# Designing a minibinder against a Rap1a immunity protein domain

An isoleucine sits in a loop of the target, offering a binder both an oily side chain to lean against and a stretch of backbone to pair with. The target is a Rap1a immunity protein domain-containing protein, and the sequence used here may be just one domain of it.

Target sequence: MMIKKAMLIGAIGLLGAQEAQANFYTGNQLFAWGESLMRVRENRIMGSDISDANMYYGYVSGVYDLGSGVLFCASNQLNLNQISDVVYQYLKQNPKRRAENASDLAVDALSEAFPCKK

The starting design was a 94-residue minibinder: DDDKKETKEDYIITTNNGNEYDAKLKIETEDDDDDDDSVIITLYVPITRDGKEPKSKKYRFRFPKRLEEGFQYMFLLSAVQQFVNDVDDEDDNQ

Modelled complex:
Amino acid sequence: MMIKKAMLIGAIGLLGAQEAQANFYTGNQLFAWGESLMRVRENRIMGSDISDANMYYGYVSGVYDLGSGVLFCASNQLNLNQISDVVYQYLKQNPKRRAENASDLAVDALSEAFPCKK
Amino acid sequence: DDDKKETKEDYIITTNNGNEYDAKLKIETEDDDDDDDSVIITLYVPITRDGKEPKSKKYRFRFPKRLEEGFQYMFLLSAVQQFVNDVDDEDDNQ
């Protein structure tokens, strides 16, 4: 009886741990912001493109600062535009993954491009 | 002039009213003589739309050097977009 109750509580705890992942944005949102950035780079500006391009820059730079040297290993000579391009191309090339968490996609993009070596 | 960097960019800006303006930006970047942690950007915004009187505006901004150039650039473009929308609101009320 006690073992069965402990196993049920343990199972609920595992489910709760999986549900505790809080993510504000998906790859669809990040890709849409990236599309706005690409329009601005093509010297075309409409609607909320500037605001959306800034959201893209902010998001990608935040992921880069958190993960650099730990999740991926890029040179300090890279600029914001170079890391933004890596993430954008990954999102563009993987449309089926865009419903996933934006942070996971950005990390995967940067990890693939800049693997950490031993 | 040897301590200034100049960039020219030609933008097509679609306003909130759906009108298109040509903005021939000129951007001059120089170090801030009074603060070595800052840059000074002078932005010239001459804009045109077929059938409307040309307009222009000049801005002078100070940015911290630690601010990534991409964010600096987007701030400049947000000022341009605001100016173009303001002009367009006036042009459409005529």
């Amino acid at each position: 009886m006690m073992i069965k109750k402990a196993m049920l509580i343990g199972a609920i705890g595992l489910l709760g741990a999986q549900e505790a992942q809080a993510n504000f944005y998906t790859g669809n949102q990040l890709f849409a912001w990236g599309e706005s950035l690409m329009r601005v780079r093509e010297n075309r500006i409409m609607g909320s493109d500037i605001s959306d391009a800034n959201m893209y820059y902010g998001y990608v730079s935040g992921v880069y600062d958190l993960g650099s040297g730990v999740l991926f290993c890029a040179s300090n000579q890279l600029n914001l535009n170079q890391i933004s391009d890596v993430v954008y191309q990954y999102l563009k090339q993987n449309p089926k993954r865009r419903a996933e968490n934006a942070s996971d996609l950005a990390v995967d993009a940067l990890s693939e491009a800049f693997p950490c070596k031993k | 002039d040897d301590d200034k960097k100049e960039t020219k960019e030609d933008y097509i800006i679609t306003t909130n009213n759906g009108n298109e303006y040509d903005a021939k930006l000129k951007i001059e970047t120089e170090d801030d003589d009074d603060d070595d942690d800052s840059v000074i950007i002078t932005l010239y915004v001459p804009i045109t739309r077929d059938g409307k009187e040309p307009k222009s505006k000049k801005y002078r901004f100070r940015f911290p050097k630690r601010l990534e150039e991409g964010f600096q650039y987007m701030f400049l473009l947000s000022a341009v977009q605001q100016f173009v929308n303001d002009v367009d609101d006036e042009d459409d009320n005529q």

The binder's first strand ran along that loop, making backbone hydrogen bonds with target Asn43 and the isoleucine, Ile45. Its first helix lay across a largely hydrophobic surface that included target Val40, Ile50, Ala53, Tyr57 and Leu80. A script chose the mutations, each made in the best design so far, which I call the working design. All structures and binding effects here were computed rather than measured, and they may be mistaken.

1. The mutation p.Gly70Pro came back with a predicted gain in affinity. Gly70, at the beginning of the binder's helix, had only grazed target Tyr57. Proline rested against that aromatic ring, and further along the helix, binder Ser78 picked up a contact with target Ile50. Proline supplies a compact nonpolar surface and often suits a helix's first turn, so both packing and a steadier backbone may have contributed. This variant became the working design.

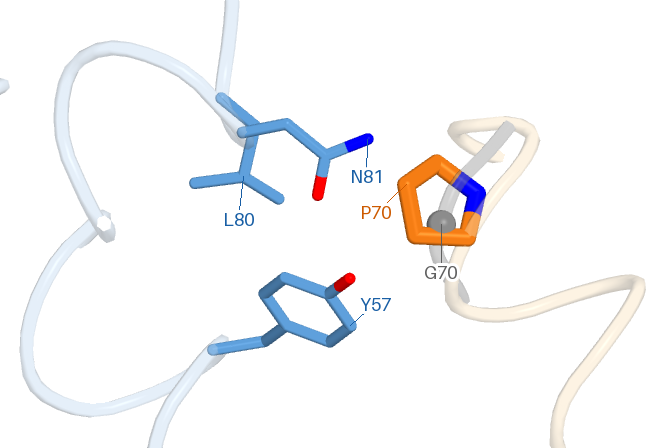
The p.Gly70Pro site with target Tyr57, Leu80 and Asn81, showing the old side chain in gray, the new one in orange and target residues in blue. Throughout, dashed lines are the polar contacts of just the one model drawn; the discussion ignores those that don't recur across predictions.

2. The p.Leu77Glu variant was set against the working design, and its predicted binding was far inferior. Leu77, in the binder's helix, had nestled against target Ile45 and Ile50. With glutamate, the binder could not be placed reliably on the target. A carboxylate between isoleucines would give up water and find no polar partner, which plausibly explains the loss.

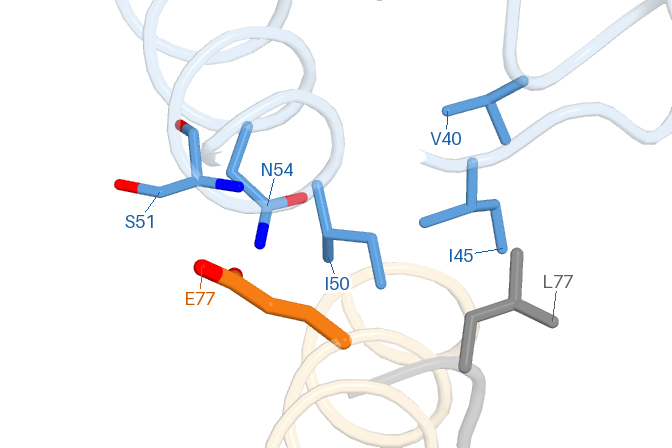
The p.Leu77Glu variant laid onto the earlier design's pose, near target Val40, Ile45 and Ile50.

3. Grafting p.Leu77Tyr onto the working design greatly loosened its modelled grip. No dependable complex emerged to show what replaced leucine's contacts with target Ile45 and Ile50. Tyrosine is largely hydrophobic, but it is also longer, rigid and tipped with a hydroxyl. Together with the glutamate result, this suggested a space suited to a medium-sized, wholly nonpolar side chain.

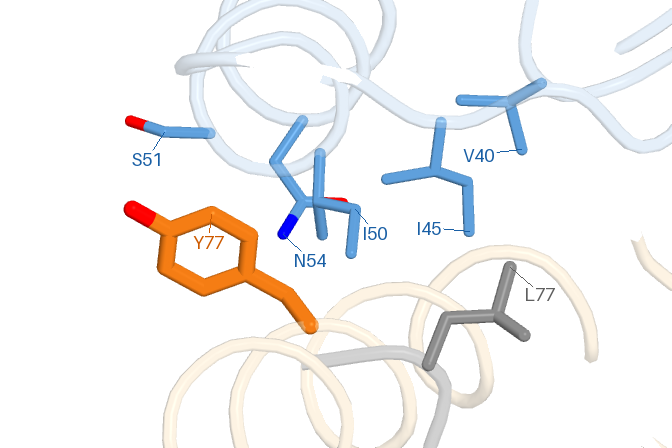
The p.Leu77Tyr variant superimposed on the earlier pose, with target Ile45, Ile50 and Asn54.

4. By prediction, p.Met74Gln left the binder holding the target less tightly. Met74 had reached from the binder's helix to target Val40, Ile50, Ala53, Asn54 and Tyr57. Glutamine kept Ile50 and Asn54, even forming a hydrogen bond to the latter, but let go of the rest. Binder Ser78 also lost its contact with target Ile50, and binder Gln81 lost target Ile45. The new bond apparently could not repay the missing hydrophobic contact.

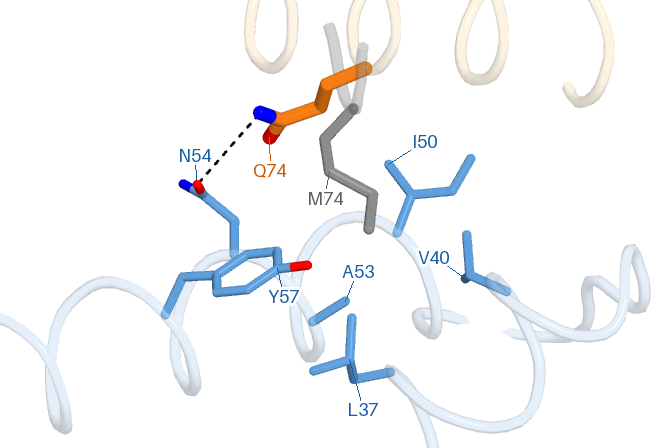
The p.Met74Gln site among target Val40, Ile50, Ala53, Asn54 and Tyr57.

5. When p.Gln81Tyr was made, computed binding went down sharply. Gln81, further along the binder's helix, had lain against target Ile45 and Ile50 while hydrogen bonding to the backbone of target Gly47. The variant gave no trustworthy bound structure. A stiff aromatic ring probably could not reproduce the reach and angle of glutamine's amide.

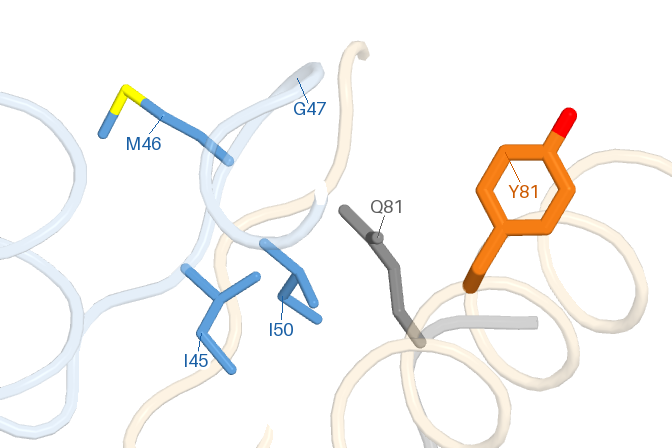
The p.Gln81Tyr variant laid onto the earlier pose, beside target Ile45, Met46, Gly47 and Ile50.

6. For p.Pro70Leu, the affinity prediction was a steep drop. Binder Pro70 had sat against target Tyr57, whereas the leucine variant had no convincing placement. Since glycine had been tolerated and proline preferred, hydrophobicity alone was evidently not enough. Leucine may have been too bulky for this end of the helix.

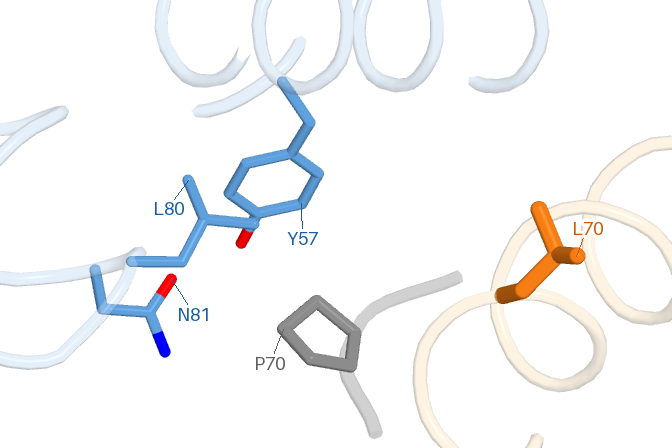
The p.Pro70Leu variant overlaid on the earlier pose, with target Tyr57, Leu80 and Asn81.

7. Compared with the working design, p.Phe71Leu was predicted to bind far more weakly. Phe71 in the binder's helix had touched both target Tyr57 and Leu80, and with leucine the binding arrangement became uncertain. Leucine keeps the oily character but has less reach and no flat aromatic face, either of which might be needed to span those target side chains.

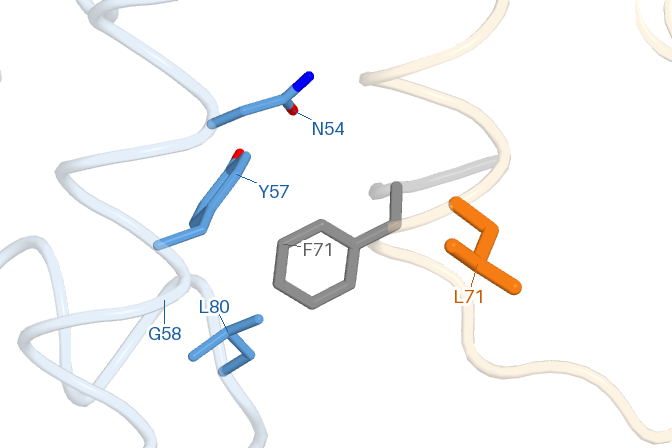
The p.Phe71Leu variant laid onto the earlier pose, near target Tyr57, Gly58 and Leu80.

8. Introducing p.Thr14Ala loosened the predicted grip. Thr14, in the binder's strand, had shared a backbone hydrogen bond with target Ile45, while alanine simply leaned on that residue. Binder Ile12 gained packing against target Asn43 and Ile45, and binder Ile13 gained a backbone bond to Asn43. Meanwhile, binder Glu9 and Asp10 lost their hydrogen bonds to Asn43, and Tyr11 lost its contact with it. Threonine favors strands more than alanine does, and its side chain may have helped keep this one aligned.

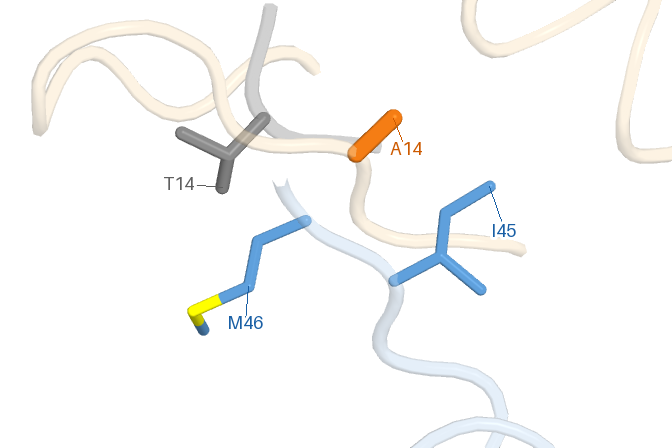
The p.Thr14Ala site beside target Ile45 and Met46.

9. The mutation p.Ser78Glu left the binder, as modelled, much less tightly attached. Ser78 was a small residue on the binder's helix, tucked against target Ile50. The glutamate variant settled into no reliable position. Pressing a longer, charged side chain against an isoleucine was probably costly, although size and charge could not be separated here.

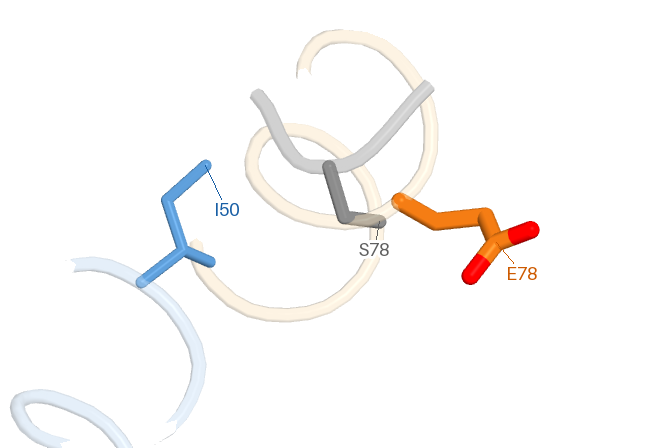
The p.Ser78Glu variant superimposed on the earlier pose, next to target Ile50.

10. With p.Gln81Glu in place, expected binding fell a long way. No credible complex was obtained, although glutamate has nearly the shape of the glutamine that had met target Ile45, Ile50 and Gly47. Glutamine's amide can donate a hydrogen bond to a backbone carbonyl, which a charged carboxylate cannot do. Alongside the tyrosine result, this suggested that the position needed a neutral donor of the proper length.

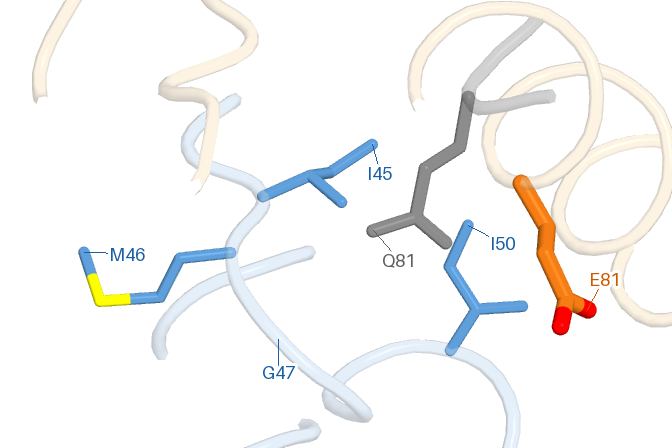
The p.Gln81Glu variant laid onto the earlier pose, with target Ile45, Gly47 and Ile50.

11. The readout for p.Met74Phe was a large predicted loss of affinity. Binder Met74 had fitted among target Val40, Ile50, Ala53, Asn54 and Tyr57, but phenylalanine yielded no dependable docking. Both side chains are hydrophobic, so shape was the likelier problem: a broad ring may not enter a hollow that accepts a slender chain.

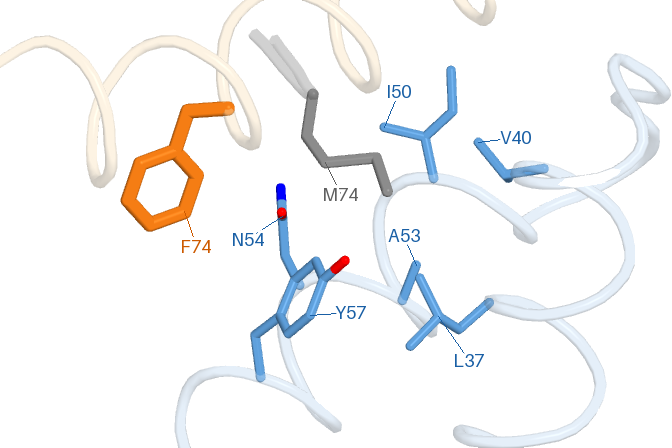
The p.Met74Phe variant overlaid on the earlier pose, among target Val40, Ile50, Ala53 and Tyr57.

12. Set beside the working design, p.Tyr11Phe proved far inferior in predicted binding. Tyr11 in the binder's strand had rested on target Asn43 and Ile45, and the variant's placement was doubtful. Only a hydroxyl was removed, and it had made no identified hydrogen bond to the target, so the contacts did not explain this result.

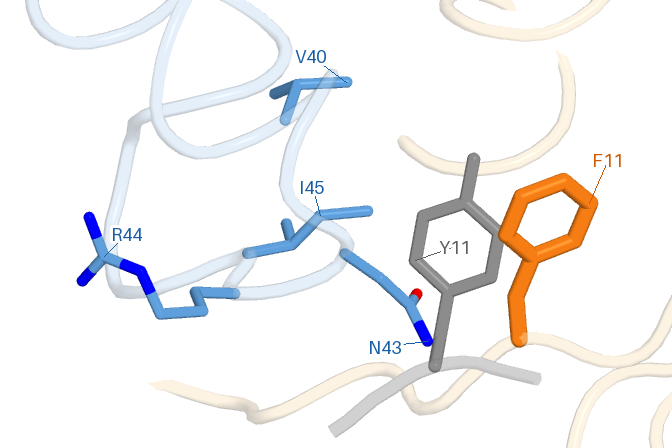
The p.Tyr11Phe site with target Val40, Asn43, Arg44 and Ile45.

13. Adding p.Asp10Ser greatly weakened the computed hold on the target, leaving no reliable bound model. Binder Asp10 had used its backbone to hydrogen bond with target Asn43, something serine could also do in principle. The contacts gave no direct explanation, though the aspartate side chain might have helped shape the binder's own strand.

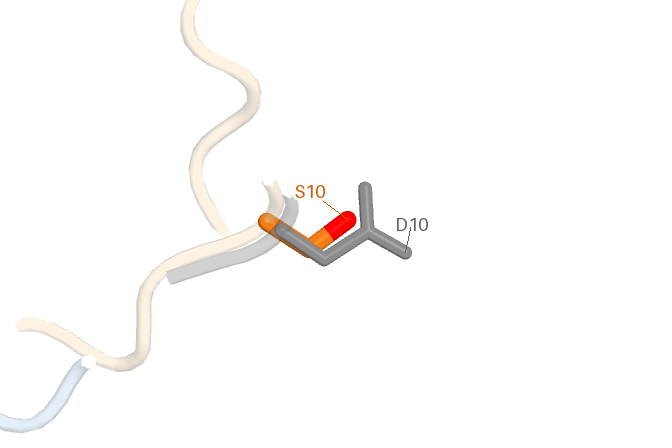
The p.Asp10Ser site, with no target residue close enough to be drawn.

14. According to the prediction, p.Met74Arg left the binder far less able to hold the target. The variant had no believable position over the patch that methionine had covered, including target Val40, Ile50 and Ala53. Arginine would bring extra length and a positive charge into mostly nonpolar surroundings, probably combining the drawbacks seen with glutamine and phenylalanine.

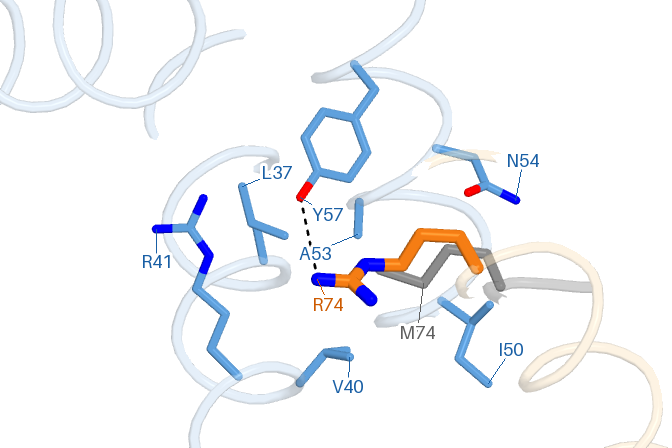
The p.Met74Arg variant near target Val40, Arg41, Ile50 and Tyr57.

15. When p.Met74Leu was made, predicted binding went up. Leucine retained methionine's contacts with target Ile50, Ala53, Asn54 and Tyr57, but no longer reached Val40, so the gain did not come from touching more of the target. Leucine is nonpolar, comfortable in helices and less flexible than methionine, and it may have filled the hollow with less freedom to lose on binding. This variant became the working design, carrying Pro70 forward with it.

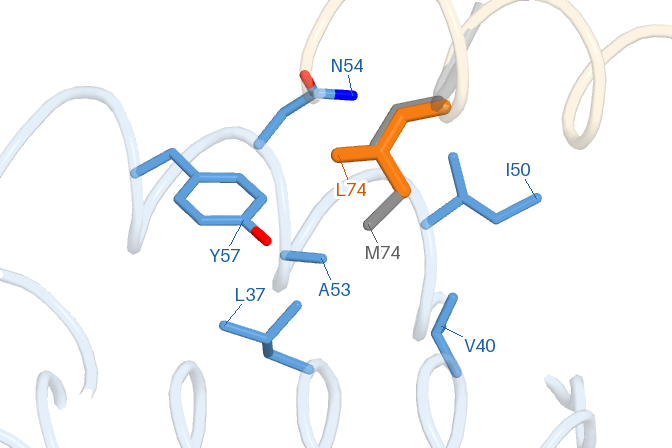
The p.Met74Leu site among target Val40, Ile50, Ala53, Asn54 and Tyr57.

16. For p.Asp1Ser, predicted affinity was essentially flat. Neither aspartate nor serine at the binder's N-terminus made lasting contact with the target, so removing this charge probably mattered little to the interface. The working design kept Asp1.

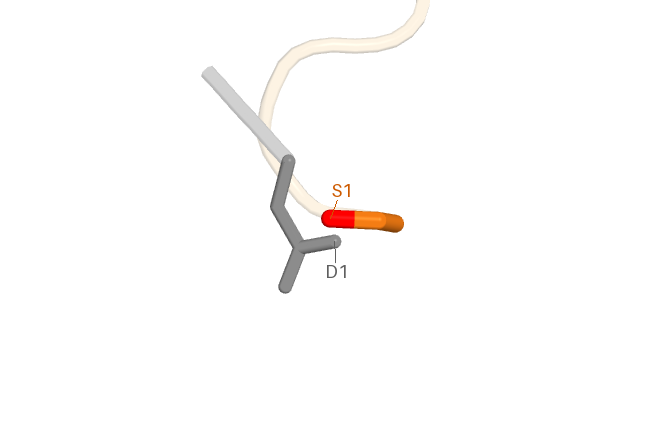
The p.Asp1Ser site, with no target residue near enough to appear.

17. The p.Gln81Tyr mutation was tried again, now alongside Leu74, and its modelled binding was far inferior to the working design's. Binder Gln81 had still been touching target Ile45 and Ile50 and bonding to the Gly47 backbone, and tyrosine again gave no secure placement. The preference for glutamine thus held with either methionine or leucine at position 74.

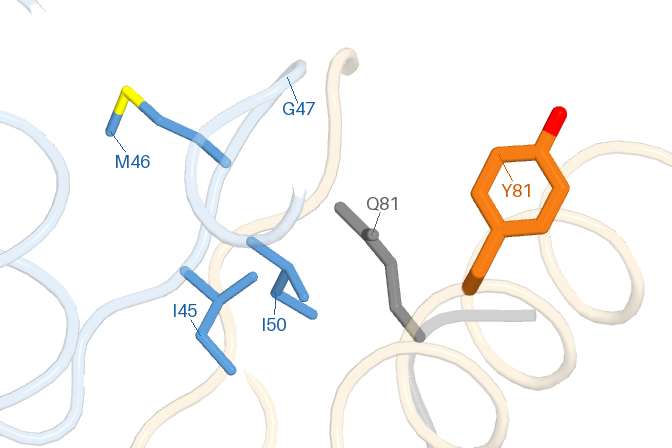
The p.Gln81Tyr variant superimposed on the earlier pose, by target Ile45, Gly47 and Ile50.

18. Grafting on p.Glu68Pro severely loosened the predicted grip, and the complex could not be modelled with confidence. Glu68, in the loop leading into the binder's helix, had touched target Leu80 in the starting design but had no persistent target contact by this stage. Lost contacts therefore did not explain the drop. Proline may have bent the loop and displaced the helix.

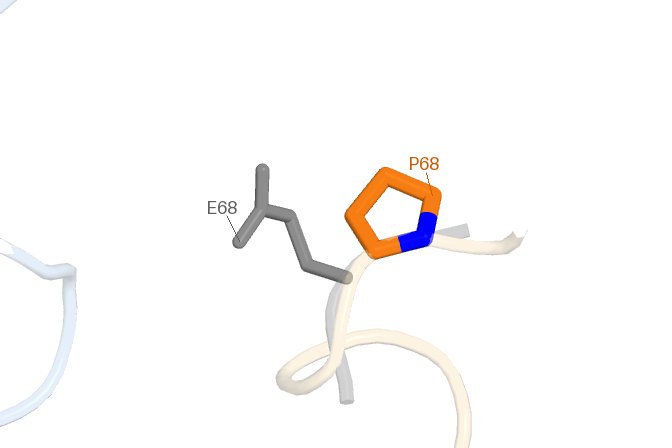
The p.Glu68Pro variant laid onto the earlier pose, with no target residue close enough to be drawn.

19. In the model, p.Thr14Val left the binder far more weakly bound. Binder Thr14 had paired its backbone with target Ile45 and touched target Met46, while the valine variant found no dependable arrangement. Valine matches threonine's shape and also favors strands, so strand preference alone could not be the explanation. Alanine and valine both lack the hydroxyl, hinting that it mattered, though the contacts did not reveal how.

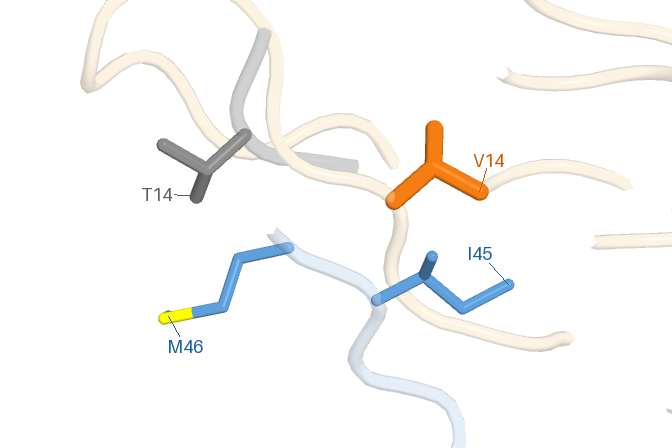
The p.Thr14Val variant overlaid on the earlier pose, beside target Ile45 and Met46.

The best design overall carried p.Gly70Pro and p.Met74Leu. It was predicted to bind far better than the starting design, with a confidently modelled interface.

Final sequence: DDDKKETKEDYIITTNNGNEYDAKLKIETEDDDDDDDSVIITLYVPITRDGKEPKSKKYRFRFPKRLEEPFQYLFLLSAVQQFVNDVDDEDDNQ

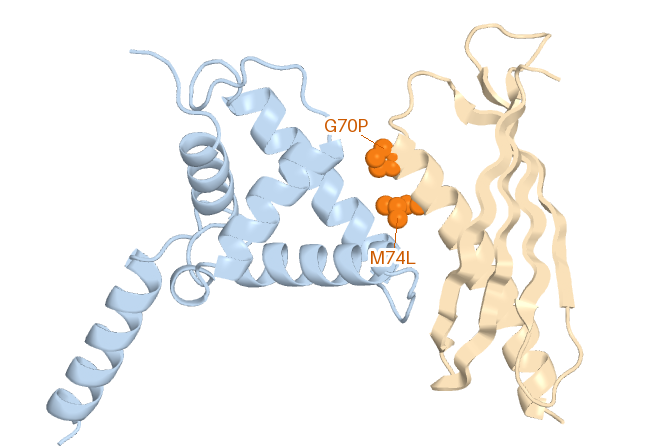
The whole final complex, with the target in pale blue, the binder in pale orange and the side chains that differ from the start as orange spheres.

For this target, the predictions favored a strand paired with the loop at Asn43 and Ile45, together with a closely fitted helix. In the binder's strand, Asp10, Ile12 and Thr14 supplied backbone hydrogen bonds, and Tyr11 lay against the loop. Even conservative replacements at positions 10, 11 and 14 were disfavored.

On the binder's helix, the predictions favored a compact proline at 70 against target Tyr57 and an aromatic phenylalanine at 71 spanning target Tyr57 and Leu80. Medium-sized aliphatic side chains did best at 74 and 77, with Leu74 meeting target Ile50, Ala53, Asn54 and Tyr57, and Leu77 meeting target Ile45 and Ile50. A small serine suited 78, beside target Ile50, and glutamine at 81 provided a neutral amide for the target Gly47 backbone.

The predictions argued against charge at binder positions 74, 77, 78 and 81, aromatic rings at 74, 77 and 81, leucine at 70 or 71, and proline at 68. They also disfavored trading the hydrophobic fit at 74 for a hydrogen bond.